# Reshaping an antibody against a DUF3606 protein

The target is a DUF3606 domain-containing protein from Xanthomonadaceae, possibly just one domain of it. The site of interest lies mainly on its C-terminal helices and their neighbouring loops.

Target sequence: MSRRNPGPEPTPPDTEPVSENVDSRGRPRDPERVDVNDEWELRYWARELGLTEDQLRTAVRELGDLVTRLRQYTPPH

Starting antibody Fv: VH: QVQLVESGGGVVQPGRSLRLSCAASGFDVDDGLTHWIRQSPGKGLEWVAIIGFGLGGKYYADSVKGRFTISRDNSKNTLYLQMNSLRAEDTAVYYCAKENLDYSDSDPGMDVWGQGTTVTVSS VL: DIQMTQSPSTLSTSVGDRVTITCRASQSVSNFLAWYQQKPGKAPKLLIYKASSLQSGVPSRFSGSGSGTEFTLTISSLQPDDFATYYCQQPALKTTFGQGTKLEIK

A model of the two together, with the target as the first chain:
Amino acid sequence: MSRRNPGPEPTPPDTEPVSENVDSRGRPRDPERVDVNDEWELRYWARELGLTEDQLRTAVRELGDLVTRLRQYTPPH
Amino acid sequence: QVQLVESGGGVVQPGRSLRLSCAASGFDVDDGLTHWIRQSPGKGLEWVAIIGFGLGGKYYADSVKGRFTISRDNSKNTLYLQMNSLRAEDTAVYYCAKENLDYSDSDPGMDVWGQGTTVTVSS
Amino acid sequence: DIQMTQSPSTLSTSVGDRVTITCRASQSVSNFLAWYQQKPGKAPKLLIYKASSLQSGVPSRFSGSGSGTEFTLTISSLQPDDFATYYCQQPALKTTFGQGTKLEIK
């Protein structure tokens, strides 16, 4: 019976959630595009852009995923 | 083949209105980001307006906000620019230009342009 | 708004010369910078997107570099067809263009 190999060794403890989309400095690996399907990125970019998570999802649906464009998004009232 | 064709330009007096059309073929106009860009003698290229994907918002340059309205008719696959209260400084060649789009994999840059339609605003 | 400033405004050059045109953004645009070529009476033609990616059908003598606020377009060996006006563009939502660089025969 085959078993999966163990994953890499655990990293040293840190208190931040782990996402494959996060670099070693706690920033998105892709600073140019938002992945709204990654929970960590959604939270990060919503906070960074001053939007709710729902507003950010709407902005991406309307304008695409480029951060430089999303900075110019104006939520409807 | 992807094409954009502008129409509706002409000579008008200040304060009058014109409506420009941008007929798209080879792609659905509601699945792309298509801009209005103008070029005046001596001023170079100036962005005018965009309408976003789907039910997307409308965004305008400060110089035209409140006077120009962008819209889309999906049944005719056509973008419009309604230009009201025209001024001499609105004199330009008006282009529509399409970005290369998939909103999850877009590469910014306007890879398809129409040939433009000329608007002249003079007394 | 992000202001784009090109230099020089006009450049007199000869066939075979190496040409460099620069573009400065008033704030960082990351690598989202496009370059266009325009000949009189024609629409602009996309040359470079994402600062350094060559658009399909554009000759390899054209190249782009830079990130953040400083960008260059280079033509490695100028050909007669390259005399035109060149524009940089930051393609944010409220996109802005540089004022243009006219490349003239010396």

Binder residues are marked VH or VL and numbered sequentially along each chain. Every structure here, and every gain, loss or tie, is estimated by computation rather than measured. Each step is compared with the baseline, the best design so far.

## VH G52Q

Q: The starting design has no reliable pose, so VH G52 in CDR-H2 has no known partners. What does glutamine do here?

A: The predicted effect is negative. The pose remains uncertain, so contacts offer no explanation.

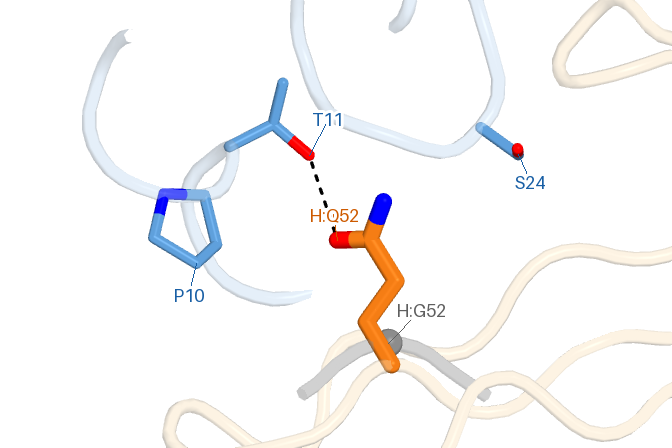
VH G52Q near target P10, T11 and S24, with the old binder laid onto the new pose, the old side chain gray, the new orange and the target blue. Only one of the repeated predictions is pictured each time, with dashes for its possible hydrogen bonds; the text goes by what most predictions agree on, which may be fewer bonds.

## VH S106P

Q: VH S106 in CDR-H3 also has no assignable contacts. What if it becomes proline?

A: Again the predicted effect is negative, with no dependable pose to interpret. The starting design stays.

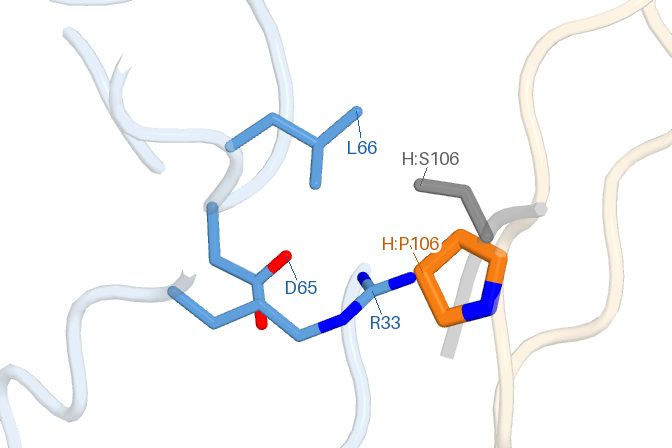
VH S106P with target R33, D65 and L66.

## VH L55G

Q: What about removing the side chain of VH L55, a CDR-H2 residue whose partners are unknown?

A: The predicted effect is positive, and this becomes the baseline. A pose emerges in which the VH G55 backbone hydrogen-bonds to target E62. Glycine's flexibility probably lets the loop curl around that acid.

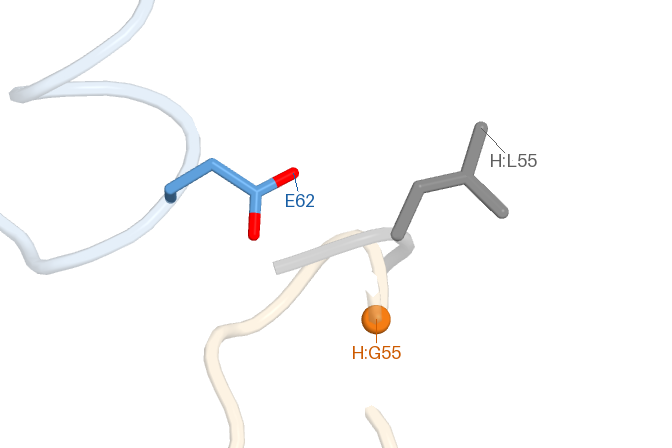
VH L55G with target E62.

## VH G52Y + VL L93D

Q: VH G52 grazes target E62 and L63. VL L93, in CDR-L3, rests against target L63, R69 and Q72, with a backbone hydrogen bond to Q72. What happens when both change?

A: The pair has a strongly negative predicted effect and is dropped. The pose becomes unreliable. Tyrosine may crowd CDR-H2, or aspartate may spoil nonpolar packing, but this step cannot separate the two.

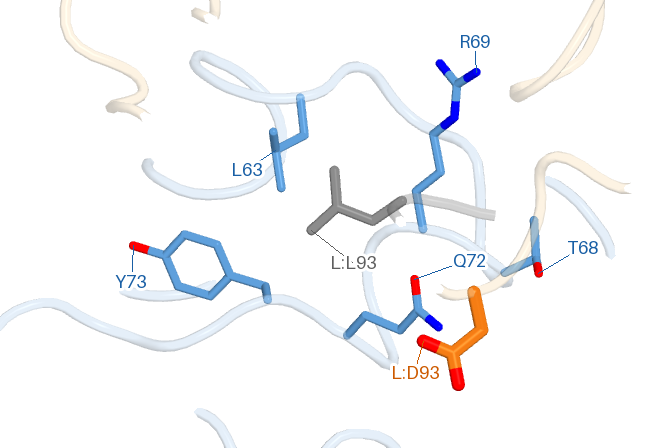
VL L93D with target L63, T68, R69, Q72 and Y73, the variant laid onto the earlier pose.

## VL L93Y

Q: Can tyrosine alone take over from VL L93 against target L63, R69 and Q72?

A: The predicted effect is strongly negative, and again no trustworthy pose remains. This spot seems to suit a nonpolar side chain of leucine's size and shape, so leucine stays.

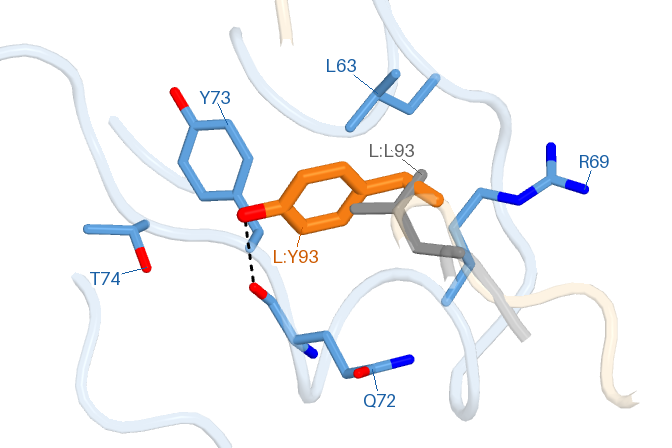
VL L93Y with target L63, R69, Q72, Y73 and T74.

## VH F53S

Q: VH F53, in CDR-H2, lies against target E62 and L63 and forms a main-chain hydrogen bond with E62. How does a small polar residue compare?

A: Serine has a positive predicted effect and joins the baseline. It keeps that bond, adds a backbone bond to target E62, and offers its hydroxyl to the target R61 backbone. VH G57 loses its bond to E62, but CDR-H3 gains contacts with target V60, L63 and D65. Removing the ring probably lets that loop settle closer.

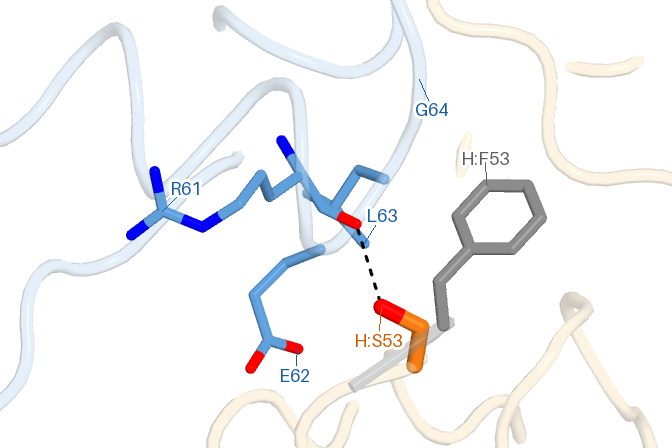
VH F53S with target R61, E62, L63 and G64.

## VH G56I + VH D105R

Q: VH G56, in CDR-H2, only brushes target E62. VH D105, in CDR-H3, bonds through its backbone to target D65 and sits near the like-charged target D30. What follows from changing both?

A: Together their predicted effect is positive, and both are kept. VH I56 packs against target E62 and P76 and bonds to E62 through its backbone. VH G57 regains its E62 bond, while VH S53 loses some contact there. VH R105 lies against target R33, exchanging one like-charge neighbour for another. Added packing or relief from D30 could explain the gain, but neither change is tested alone.

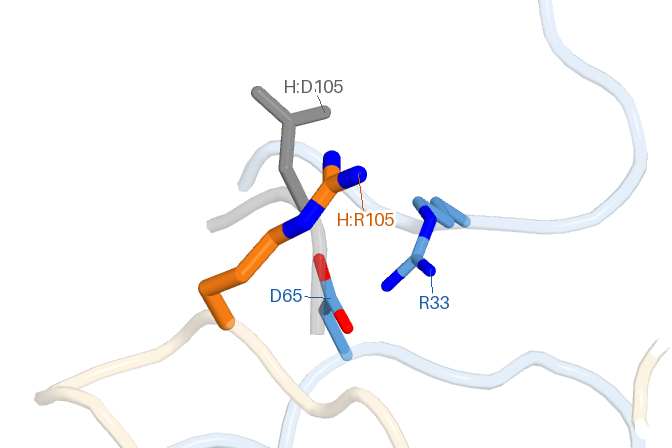
VH D105R with target R33 and D65, the old binder laid onto the new pose.

## VH L101H

Q: VH L101, in CDR-H3, nestles against target L63 and G64. What does histidine make of this spot?

A: The predicted effect is neutral, so the baseline stands. Histidine still touches target L63 and hydrogen-bonds to the target R61 backbone. VH S106 gains bonds to target D65, while VH S104 loses one and VH Y59 leaves target Y73. These shifts seem to cancel.

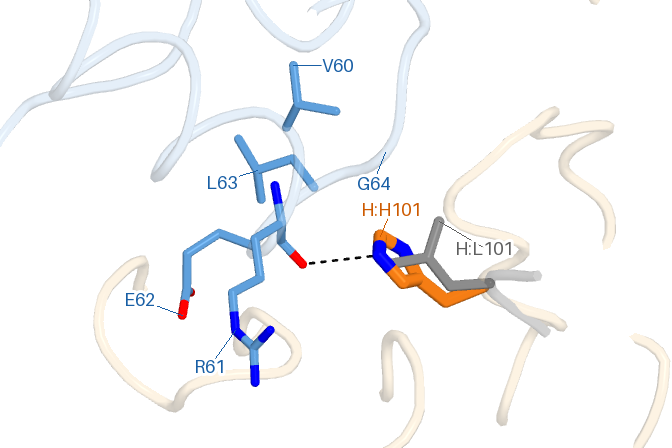
VH L101H with target V60, R61, E62, L63 and G64.

## VH S104G

Q: VH S104, in CDR-H3, touches target V60 and shares a main-chain hydrogen bond with target D65. What happens without its side chain?

A: Little changes in the prediction, and serine stays. Glycine only skims target V60, G64 and D65, which suggests that serine's contacts contribute little.

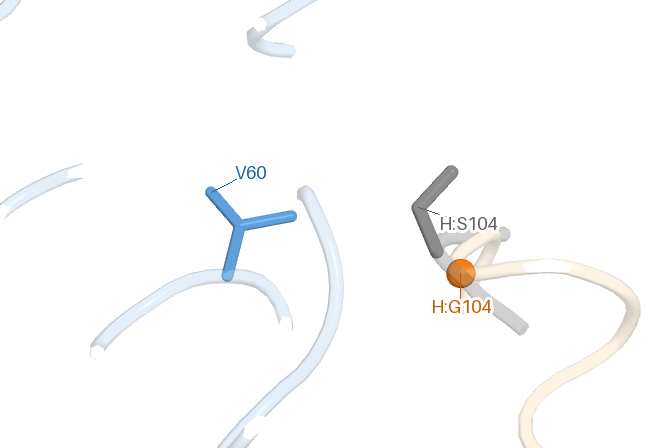
VH S104G with target V60.

## VH L101Y

Q: How does the larger tyrosine fare in place of VH L101, against target L63 and G64?

A: This is another predicted tie, leaving the baseline unchanged. Tyrosine touches target G64 and bonds to the target R61 backbone, with the same shifts elsewhere as histidine. The position appears to accept different ways of meeting this surface.

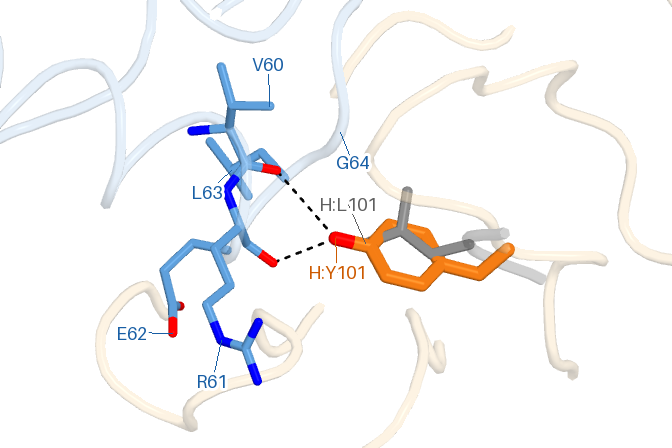
VH L101Y with target V60, R61, E62, L63 and G64.

## VH G54D

Q: The backbone of VH G54, in CDR-H2, hydrogen-bonds to target E62. What does an acid bring?

A: The predicted effect is neutral, and glycine remains. Aspartate keeps the bond and forms a salt bridge with target R61, but it also sits close to E62. Attraction and repulsion plausibly offset each other.

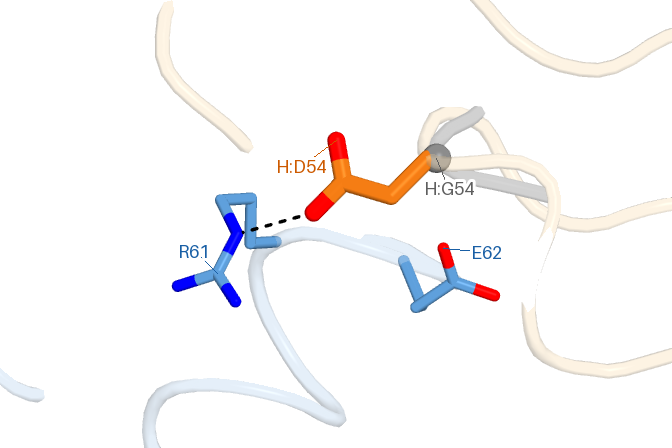
VH G54D with target R61 and E62.

## VH L33P

Q: VH L33, in CDR-H1, leans on target L63. Can proline do the same job?

A: The prediction is about level, so leucine is retained. Proline also packs against target L63, although VH Y59 loses L63 and VH P108 loses target R69. Either nonpolar residue seems sufficient.

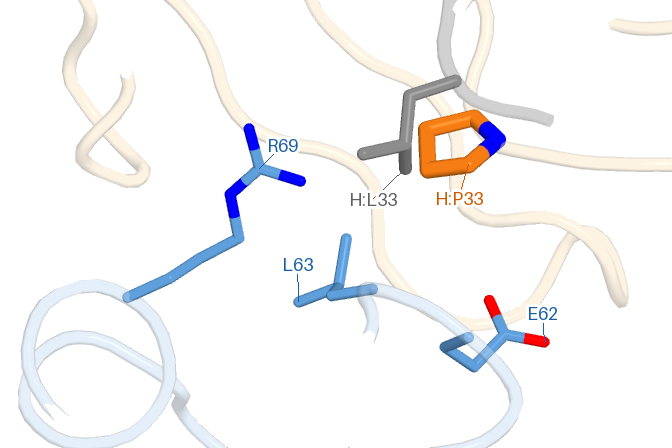
VH L33P with target E62, L63 and R69.

## VL K94G

Q: VL K94, in CDR-L3, hydrogen-bonds to target Q72 through its backbone. What does glycine do here?

A: A positive predicted effect makes this the baseline. Glycine has no lasting target contact, and VH Y59 loses target Y73, so contacts do not explain the gain. Perhaps the loop benefits from flexibility, or from less positive charge near target R69.

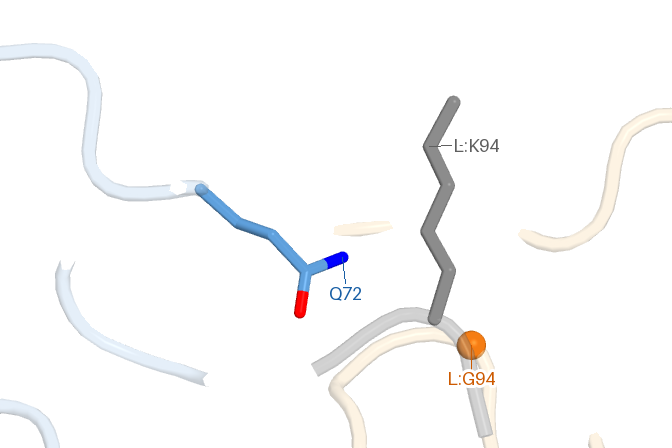
VL K94G with target Q72.

## VL P91E

Q: The backbone of VL P91, in CDR-L3, hydrogen-bonds to target R69. What if glutamate faces that arginine?

A: The predicted effect is strongly negative, and the change is discarded. A salt bridge with target R69 forms, but the backbone bond disappears. Despite new contacts with target T68 and Q72, VH L101 leaves target L63 and G64, and VH P108 leaves R69. Proline probably holds a loop shape that supports the wider interface.

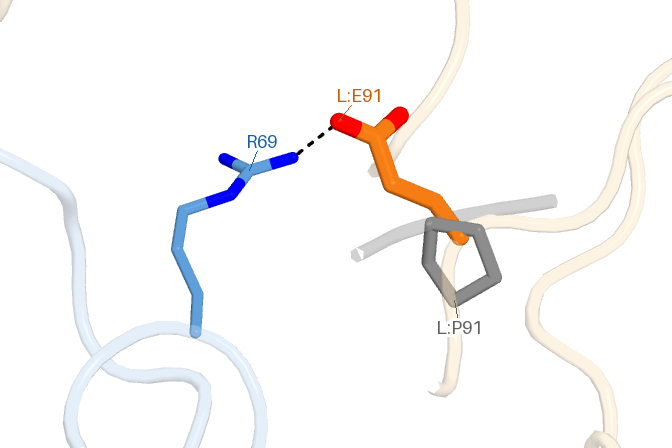
VL P91E with target R69.

## VH S106P

Q: In the current baseline, VH S106 bonds to target R33 and D65 through its backbone and to target R69 through its hydroxyl, and touches target L66. How does proline fare in this setting?

A: Its predicted effect is strongly negative, so serine stays. Only the bond to target R33 survives, and VH R105 stops packing there. Proline lacks both a hydroxyl and a backbone NH, and its rigidity may distort CDR-H3, which would also fit its earlier result.

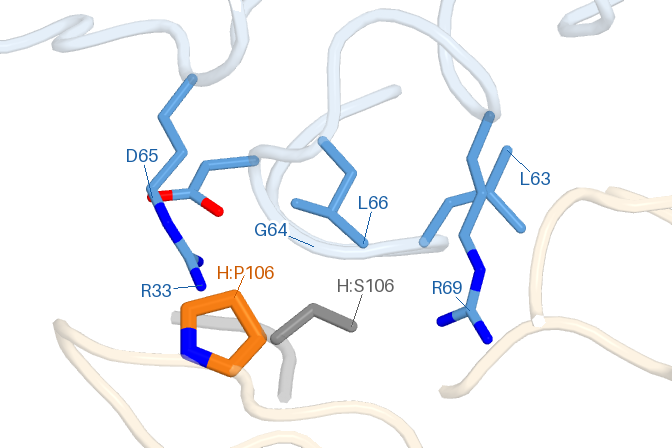
VH S106P with target R33, L63, G64, D65, L66 and R69.

## The resulting design

The best design carries VH F53S + VH L55G + VH G56I + VH D105R + VL K94G. It is predicted to be far better than the start, with moderate confidence in its interface.

Final sequence: VH: QVQLVESGGGVVQPGRSLRLSCAASGFDVDDGLTHWIRQSPGKGLEWVAIIGSGGIGKYYADSVKGRFTISRDNSKNTLYLQMNSLRAEDTAVYYCAKENLDYSRSDPGMDVWGQGTTVTVSS VL: DIQMTQSPSTLSTSVGDRVTITCRASQSVSNFLAWYQQKPGKAPKLLIYKASSLQSGVPSRFSGSGSGTEFTLTISSLQPDDFATYYCQQPALGTTFGQGTKLEIK

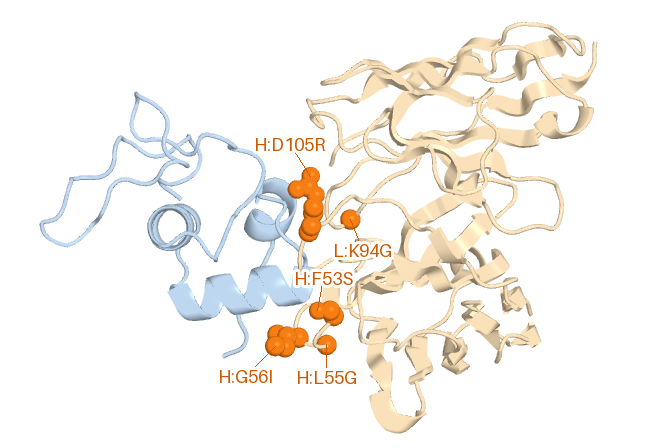
The final complex, with the target pale blue, the binder pale orange and side chains that differ from the start as orange spheres.

## What this target wants

The predictions favor a CDR-H2 whose backbone, from VH S53 to VH G57, surrounds target E62, with a small polar residue at VH 53 and glycine at VH 55. VH I56 and VH R105 are favored as a pair.

Target L63 draws nonpolar contact from VH L33, VH Y59, VH L101 and VL L93. Leucine is preferred at VL 93, whereas VH 33 and VH 101 tolerate the alternatives tried.

Around target R33, D65, L66 and R69, the predictions favor a hydrogen-bonding serine at VH 106, proline at VL 91 and a flexible glycine nearby at VL 94. VH E99 and VH D107 form modelled salt bridges with target R69 and R33, though neither is varied.

The predictions argue against larger residues at VH 52, tyrosine at VL 93, proline at VH 106, and adding a salt bridge at the expense of existing backbone bonds and packing.